This site asks a binder to do two things at once. A short helix on the target offers a greasy strip, where a binder needs close-fitting nonpolar side chains. Beside the strip lie basic and polar groups that want charge or hydrogen bonds, and a glycine-rich loop with almost no side chain to hold.

The target is ferrous iron transport protein A from bacteria, possibly one domain of it, and the binder is a 93-residue minibinder. Structures and effects alike come from a structure prediction model's reading of the interface, and no experiment has confirmed them.

Target sequence: MGGPKTIALSSLSAGQRGVVRELQGGHRFISRLAVLGFTPGAEVLMVRNPGRGPLIVQVRDTRIALGQGEARRIFVSPSADGNRE
Starting binder, the first baseline: SSIKDIIQSAIVEEALEVFAEEKKKNGISPPDMPAKLLNKIFDKVALKALKKFKKAVKSPEGKAELKSLIQNKELDKDDVDEDLFKEMKKLAQ

Modelled complex:
Amino acid sequence: MGGPKTIALSSLSAGQRGVVRELQGGHRFISRLAVLGFTPGAEVLMVRNPGRGPLIVQVRDTRIALGQGEARRIFVSPSADGNRE
Amino acid sequence: SSIKDIIQSAIVEEALEVFAEEKKKNGISPPDMPAKLLNKIFDKVALKALKKFKKAVKSPEGKAELKSLIQNKELDKDDVDEDLFKEMKKLAQ
């Protein structure tokens, strides 16, 4: 069970963090997101998620705008929100 | 499943490698790459990832797992592009 609880990236609320576990899509989708930093093990921070329309996540000090559809195909393990920096 | 993990990892690893090579060769970062170059890169990534996948699933057990996932629709063209899916189906035989 390599990812005991994963949820879609689109399910994170602003301020929540996660670790990327899986990307669901064709090799073109996976390739494009990988070069943006969405690789297994990468930490992400949800910056803005209005629930409709584009959301903004931070990965490797870069803010990336994603569509809800794209974010639904990125699966993350939520980090314990007890991280305090 | 571990089969899905293997192909996804191979795609990610090869994408990072191939995109780095093309950026170094052409001096163009991924956001600025023309569509024709991107398509060529995607084809190369698929070929290289398939080579890694073949090595990883050479065993009769690996092939049986791949065949089962395809038959049960747990792995299909929604999980990989159709061109790569056709090659993976060949490996399951």

On the target, Ile30, Ala34 and Val35 supply the greasy strip, His27, Arg28 and Ser31 the polar side, and Gly25 and Gly26 the loop. The binder's first helix lies along the strip with Gln8, Ile11, Val12, Ala15, Leu16 and Phe19. Its second helix brings Phe42, Asp43 and Ala46 to His27 and Arg28, and Asp81 reaches the same pair from a loop.

### Round 1: positions 16 and 84

The substitutions are leucine 16 to serine and leucine 84 to valine. Predicted affinity is much lower, so the baseline stays. In the baseline, Leu16 rests against target Val35 and Leu84 against target His27. The model finds no reliable placement for the variant, so its new contacts can't be read. Serine is small and polar, and probably a poor replacement for leucine beside Val35, though the pair was tested only together.

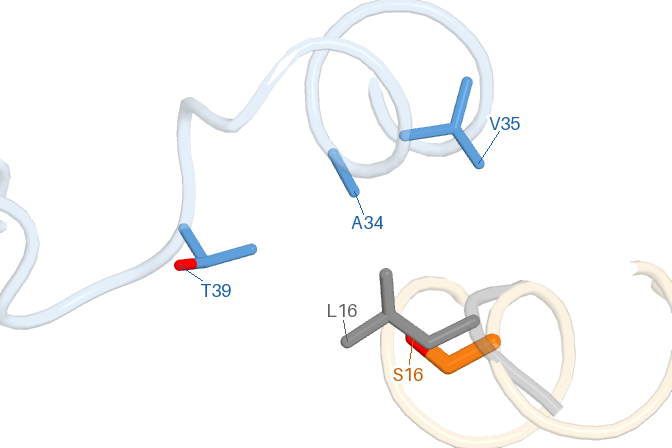
Leucine 16 to serine near target Ala34, Val35 and Thr39, with the old side chain gray, the new one orange and the target blue; the variant is laid onto the earlier pose. Throughout, dashed lines are the polar contacts of just the one model drawn; the text counts only contacts that most of the models share.

### Round 2: positions 78 and 81

Here aspartate 78 becomes valine and aspartate 81 becomes glutamate. The result is a lower predicted affinity, and the baseline is kept. Asp78 only grazes target Gly25. Asp81 does far more: it sits against Gly26, His27 and Arg28, hydrogen-bonds to His27 and to the backbone of His27 and Arg28, and forms a salt bridge with Arg28. The variant's pose is too uncertain to show what survives. Glutamate keeps the charge, so its extra length may be what fits badly, if position 81 is to blame at all.

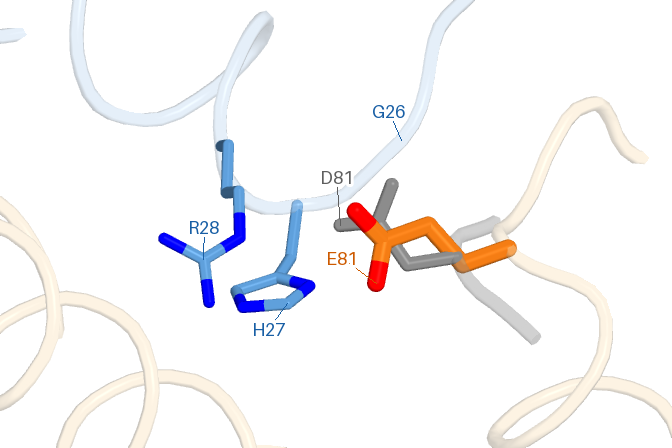
Aspartate 81 to glutamate, beside target Gly26, His27 and Arg28.

### Round 3: positions 15 and 30

Alanine 15 to phenylalanine is paired with proline 30 to glutamine. Predicted affinity drops to a much lower level, leaving the baseline unchanged. Ala15 lies against target Ser31, and Pro30 covers part of target Val35. No trustworthy pose emerges for the variant. Phenylalanine is far larger than alanine, and a likely reading is that the helices sit too close here to admit it. Glutamine's polarity beside Val35 may also contribute.

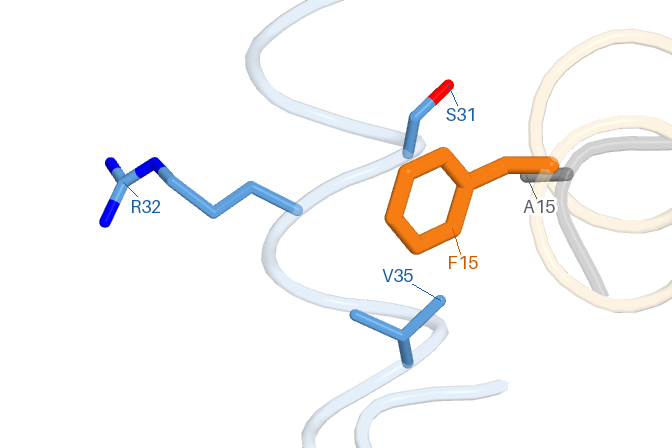
Alanine 15 to phenylalanine near target Ser31, Arg32 and Val35, with the variant laid onto the earlier pose.

### Round 4: positions 42, 80 and 91

Three substitutions arrive together: phenylalanine 42 to tyrosine, valine 80 to leucine and leucine 91 to isoleucine. Predicted affinity is much higher, and this design becomes the baseline.

Residue 42 keeps its place against target Arg28 and Ser31, and its backbone still hydrogen-bonds to His27. Leu80 grazes Gly25 and Gly26 just as Val80 did, and residue 91 has no lasting target contact either way. Elsewhere, binder Asn39 gains a hydrogen bond to Arg28, while Asp81 and Asp83 lose their salt bridges to it and Asp81 loses its hydrogen bond to Arg28's backbone. That balance doesn't explain so large a gain. Tyrosine's hydroxyl may suit the polar surroundings while its ring preserves the packing, but the credit can't be divided among the three.

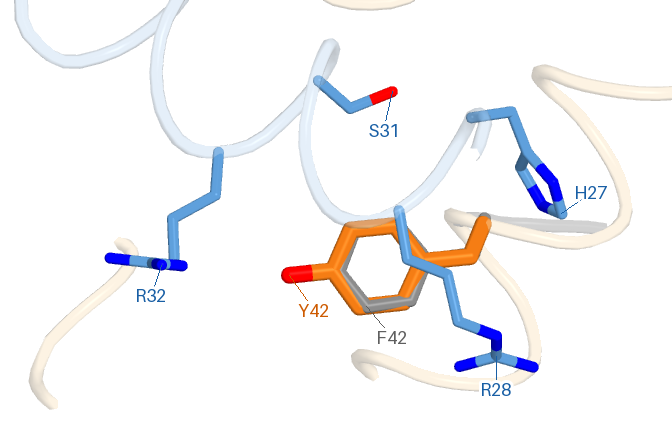
Phenylalanine 42 to tyrosine, facing target His27, Arg28, Ser31 and Arg32.

### Round 5: positions 42 and 43

Tyrosine 42 to histidine joins aspartate 43 to serine. Against the new baseline, predicted affinity is lower, and the pair is dropped. His42 keeps the backbone hydrogen bond to target His27 and the contact with Arg28, but no longer reaches Ser31. Asp43 had a salt bridge with Arg28; Ser43 has no steady contact. Serine carries no charge to offer an arginine, which may account for part of the loss, alongside histidine's smaller ring.

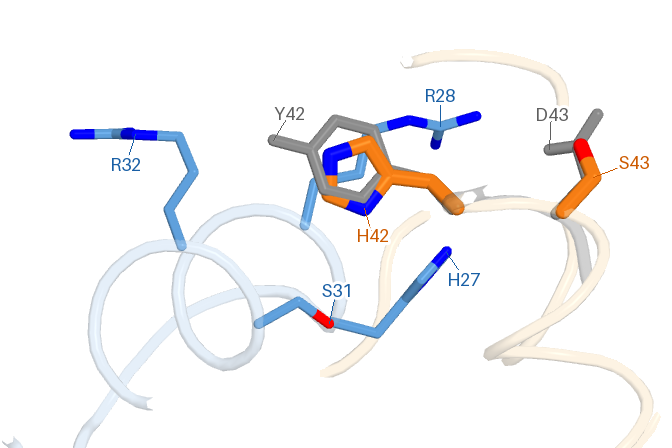
Tyrosine 42 to histidine and aspartate 43 to serine, near target His27, Arg28, Ser31 and Arg32.

### Round 6: positions 11, 79 and 80

Isoleucine 11 changes to phenylalanine, aspartate 79 to tyrosine and leucine 80 to tyrosine. This combination gives a much lower predicted affinity and is not carried forward. Ile11 fills space between target His27 and Ile30, while Asp79 and Leu80 touch Gly25 and Gly26 only lightly. The variant's binding pose is unresolved. All three newcomers are bulky aromatics, and crowding is a reasonable suspicion, but nothing here shows which one matters.

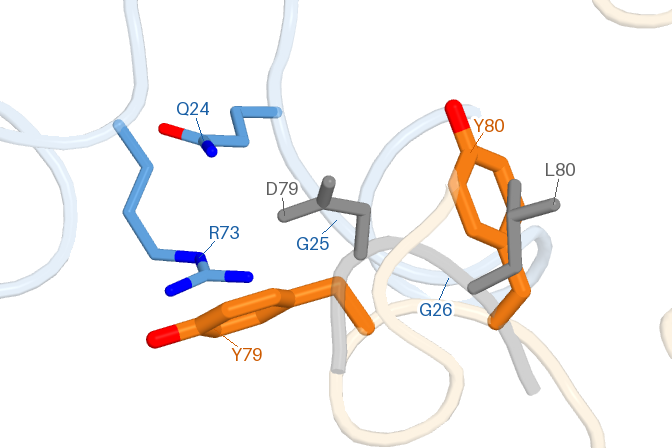
Aspartate 79 to tyrosine and leucine 80 to tyrosine near target Gln24, Gly25, Gly26 and Arg73, with the variant laid onto the earlier pose.

### Round 7: positions 8, 12 and 81

The set is glutamine 8 to histidine, valine 12 to isoleucine and aspartate 81 to histidine. Much lower predicted affinity follows, and the baseline holds. Gln8 lies against target Glu22 and Leu23 and hydrogen-bonds to Leu23's backbone; Val12 covers Ala34 and Thr39; Asp81 contacts Gly26 and hydrogen-bonds to His27 and its backbone. With no dependable pose for the variant, the fate of these contacts is unknown. Histidine at 81 gives up aspartate's negative charge beside a basic patch, a plausible but unisolated cost.

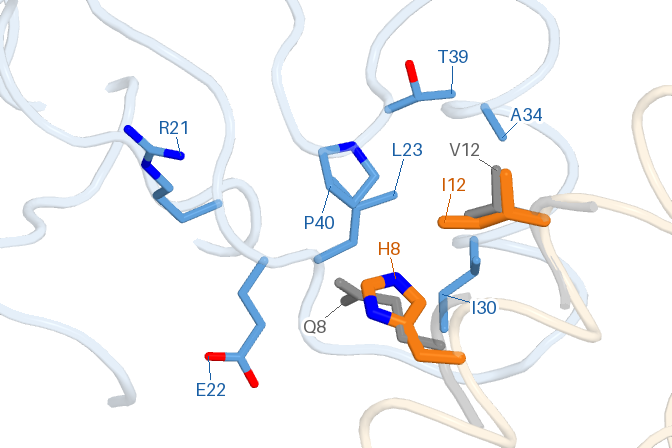
Glutamine 8 to histidine and valine 12 to isoleucine, near target Arg21, Glu22, Leu23, Ile30, Ala34, Thr39 and Pro40.

### Round 8: positions 12 and 81

Valine 12 to isoleucine returns, now with aspartate 81 to leucine. Once more predicted affinity is much lower, and the baseline remains. Ile12 keeps target Ala34 and adds Ile30 and Pro40, though it loses Thr39, and Gln8 also picks up Ile30. Leu81 still touches His27 but loses Gly26 and every hydrogen bond. Leucine's side chain cannot hydrogen-bond, so the likelier cost lies at 81, where extra greasy contact at 12 doesn't make up for it.

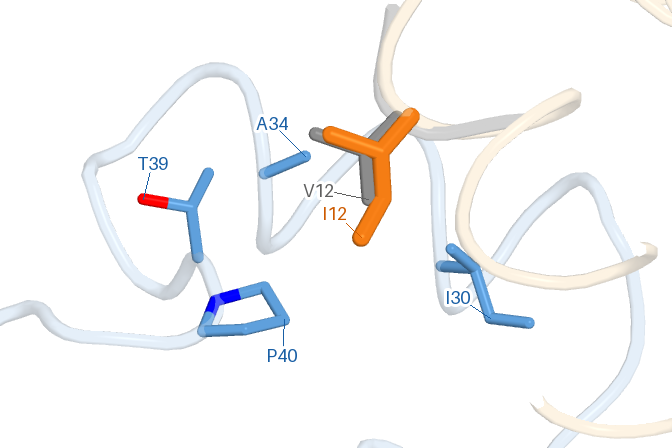
Valine 12 to isoleucine, beside target Ile30, Ala34, Thr39 and Pro40.

### Round 9: positions 16, 42 and 46

Leucine 16 to asparagine, tyrosine 42 to valine and alanine 46 to glutamate are made together. Predicted affinity is lower, so none is retained. The whole pose shifts. Asn16 trades slight contact with target Ala34, Val35 and Thr39 for a hydrogen bond to Arg60. Val42 loses the backbone hydrogen bond to His27 and moves to Ser31, Arg32 and Val35. Glu46 hydrogen-bonds to His27 and forms a salt bridge with Arg28, yet Gln8 loses Glu22 and Leu23, and Val12 loses Ala34. Valine has neither tyrosine's ring nor its hydroxyl, which may be why the new charge pairing isn't enough.

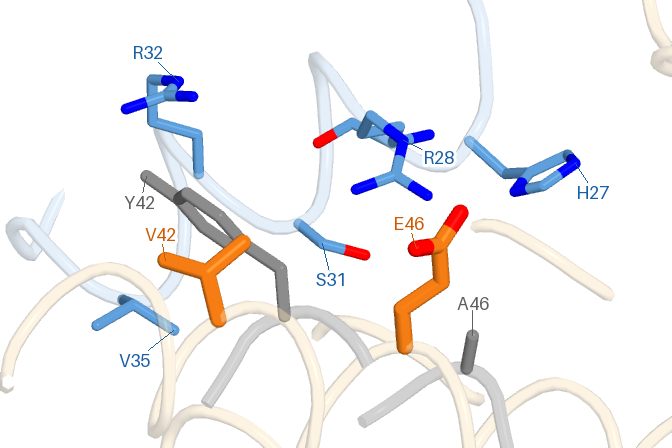
Tyrosine 42 to valine and alanine 46 to glutamate near target His27, Arg28, Ser31, Arg32 and Val35, with the old binder laid onto the new pose.

### Round 10: positions 12, 16 and 80

This round combines valine 12 to isoleucine, leucine 16 to glutamine and leucine 80 to isoleucine. Predicted affinity is much lower than the baseline's, which stays in place. Ile12 keeps target Ala34 and Thr39 and adds Ile30 and Pro40. Gln16 loses its light touch on Val35, and Ile80 meets the glycines as before. The contacts alone don't explain so large a fall; a polar side chain near the greasy strip is one possible cause.

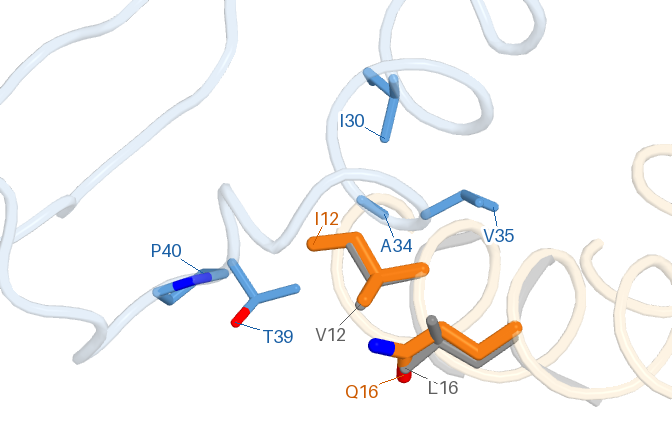
Valine 12 to isoleucine and leucine 16 to glutamine, near target Ile30, Ala34, Val35, Thr39 and Pro40.

### Round 11: positions 42, 79 and 81

Tyrosine 42 becomes histidine, aspartate 79 asparagine and aspartate 81 glutamine. The outcome is lower predicted affinity, with no change to the baseline. His42 again loses target Ser31. Asn79 grazes the glycines as Asp79 did. Gln81 keeps its hydrogen bond to His27 but loses the one to His27's backbone and the contact with Gly26, and Gln8 lets go of Leu23. Glutamine is longer than aspartate and uncharged, and either difference could weaken the fit at 81.

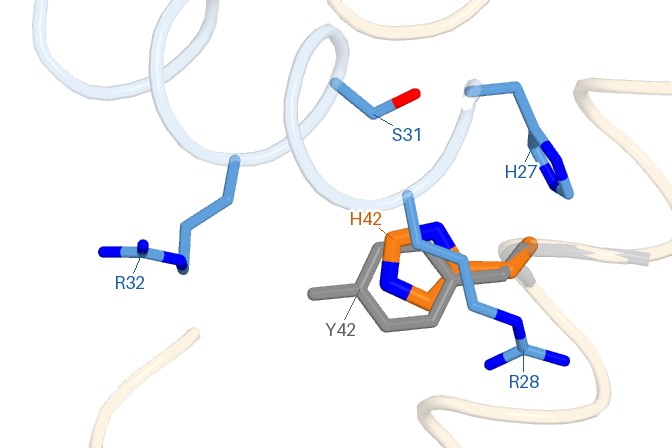
Tyrosine 42 to histidine, facing target His27, Arg28, Ser31 and Arg32.

### Round 12: positions 5 and 62

Aspartate 5 to glutamate is tested with glycine 62 to lysine. Predicted affinity is higher, and both substitutions enter the baseline. Neither position has a steady target contact before or after, so the interface doesn't explain the gain. One possibility is that lysine steadies the third helix, where glycine is flexible; the glutamate merely lengthens an acid already present.

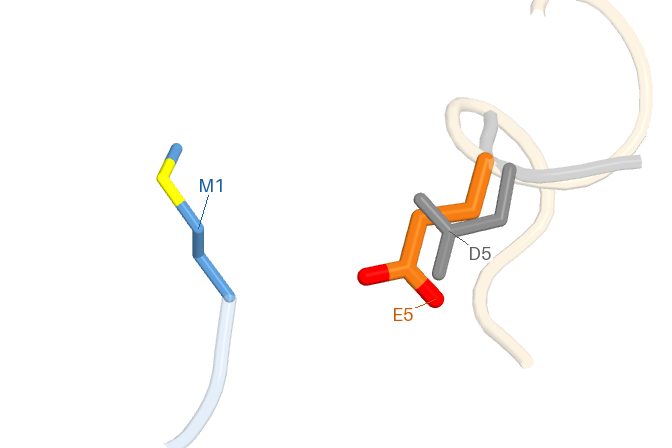
Aspartate 5 to glutamate, with target Met1 shown.

### Round 13: positions 11, 42 and 62

The changes are isoleucine 11 to threonine, tyrosine 42 to valine and lysine 62 to glutamate. Measured against the updated baseline, predicted affinity is much lower, and all three are set aside. Ile11 had covered target His27 and Ile30, and Tyr42 had held His27, Arg28 and Ser31. The model offers no firm pose to compare. Threonine is smaller and more polar than isoleucine, so weaker greasy packing is a fair guess, without excluding the other two.

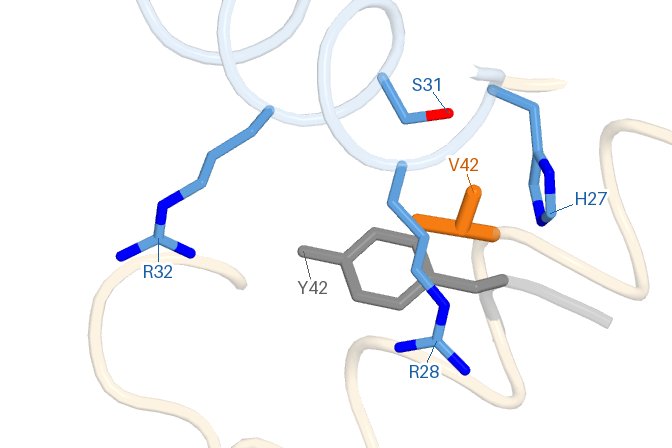
Tyrosine 42 to valine near target His27, Arg28, Ser31 and Arg32, with the variant laid onto the earlier pose.

### Round 14: positions 8, 42 and 43

Glutamine 8 to asparagine, tyrosine 42 to histidine and aspartate 43 to glutamate form the next set. It brings a much lower predicted affinity, and the baseline stands. Asn8 keeps the hydrogen bond to target Leu23's backbone but no longer lies against Glu22 and Leu23. His42 loses Ser31, and Glu43 gives up Asp43's faint contact with His27 and Arg28. Asparagine is shorter than glutamine, which probably explains the thinner coverage at 8.

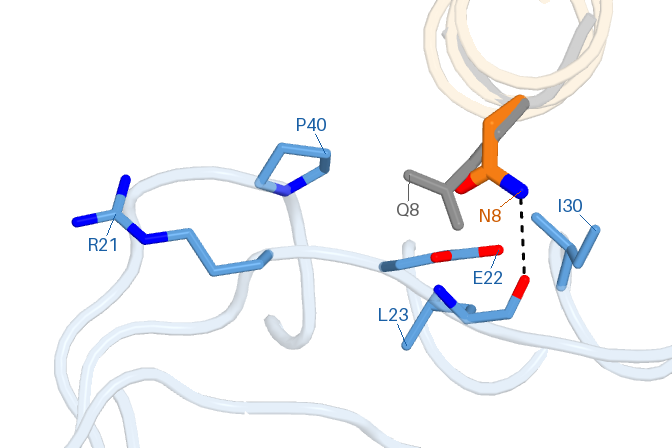
Glutamine 8 to asparagine, near target Arg21, Glu22, Leu23, Ile30 and Pro40.

### Round 15: positions 5 and 80

Glutamate 5 to arginine accompanies leucine 80 to phenylalanine. Predicted affinity comes out much lower, and the baseline is unchanged. Residue 5 has no steady target contact in either design, and residue 80 still only brushes Gly25 and Gly26. The contacts therefore leave the loss unexplained. Arginine reverses the charge at 5 and phenylalanine adds bulk at 80; either might matter.

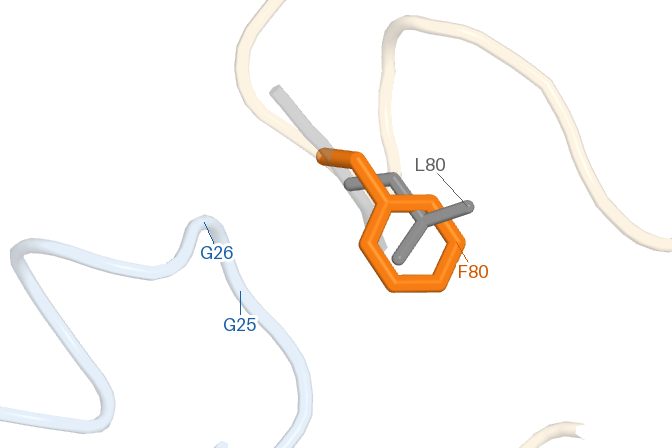
Leucine 80 to phenylalanine, beside target Gly25 and Gly26.

### Round 16: positions 46 and 81

Alanine 46 to threonine is combined with aspartate 81 to serine. Predicted affinity is again much lower, and neither substitution is kept. Ala46 sits against target His27, where Asp81 also makes its hydrogen bonds. No pose is clear enough to show what replaces them. Serine is shorter than aspartate and uncharged, so it may not hold His27 as well, while threonine's added bulk at 46 is a second suspect.

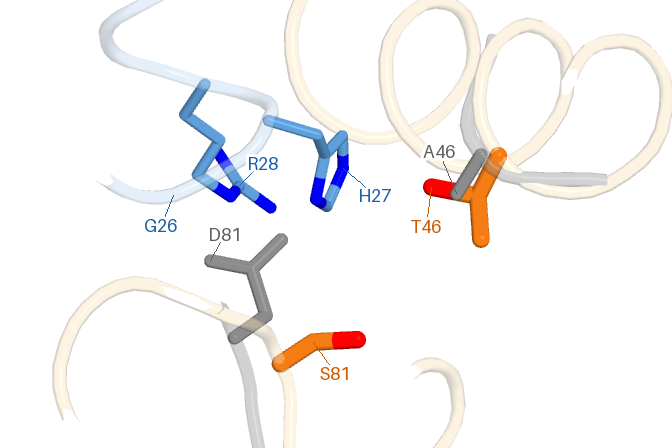
Aspartate 81 to serine and alanine 46 to threonine near target Gly26, His27 and Arg28, with the variant laid onto the earlier pose.

### The best design and what the site wants

The best design is the baseline set in round 12. It differs from the start by Glu5, Tyr42, Lys62, Leu80 and Ile91, and its predicted affinity is much higher than the starting binder's.

Best design: SSIKEIIQSAIVEEALEVFAEEKKKNGISPPDMPAKLLNKIYDKVALKALKKFKKAVKSPEKKAELKSLIQNKELDKDDLDEDLFKEMKKIAQ

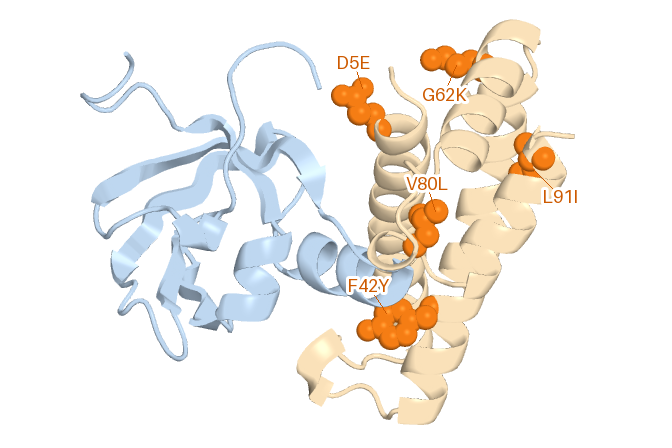
The whole complex, with the target pale blue, the binder pale orange and the side chains that differ from the start as orange spheres.

The predictions favor a nonpolar first helix with closely matched sizes. Ile11, Val12, Ala15 and Phe19 line the greasy strip, helped by Pro30. Keep residue 16 nonpolar: serine, asparagine and glutamine all appear in losing sets. Isoleucine at 12 gains contacts but never appears in a winning set. Gln8 belongs at the edge, where it both covers Leu23 and hydrogen-bonds to its backbone.

Around His27 and Arg28, the predictions favor tyrosine at 42, a small alanine at 46 and aspartate at 81. Histidine and valine at 42 occur only in losing sets, as do glutamate, histidine, leucine, glutamine and serine at 81. Extra charge is no sure remedy, since Glu46 pairs with Arg28 in a design that still loses.

By the glycine loop, leucine at 80 is the safest choice seen; tyrosine, isoleucine and phenylalanine all come with losses. Away from the interface, Glu5 and Lys62 are worth keeping, though the contacts don't say why. Every round changed more than one residue, so these preferences are best treated as leads, and single substitutions at 42, 81 and 12 would test them most directly.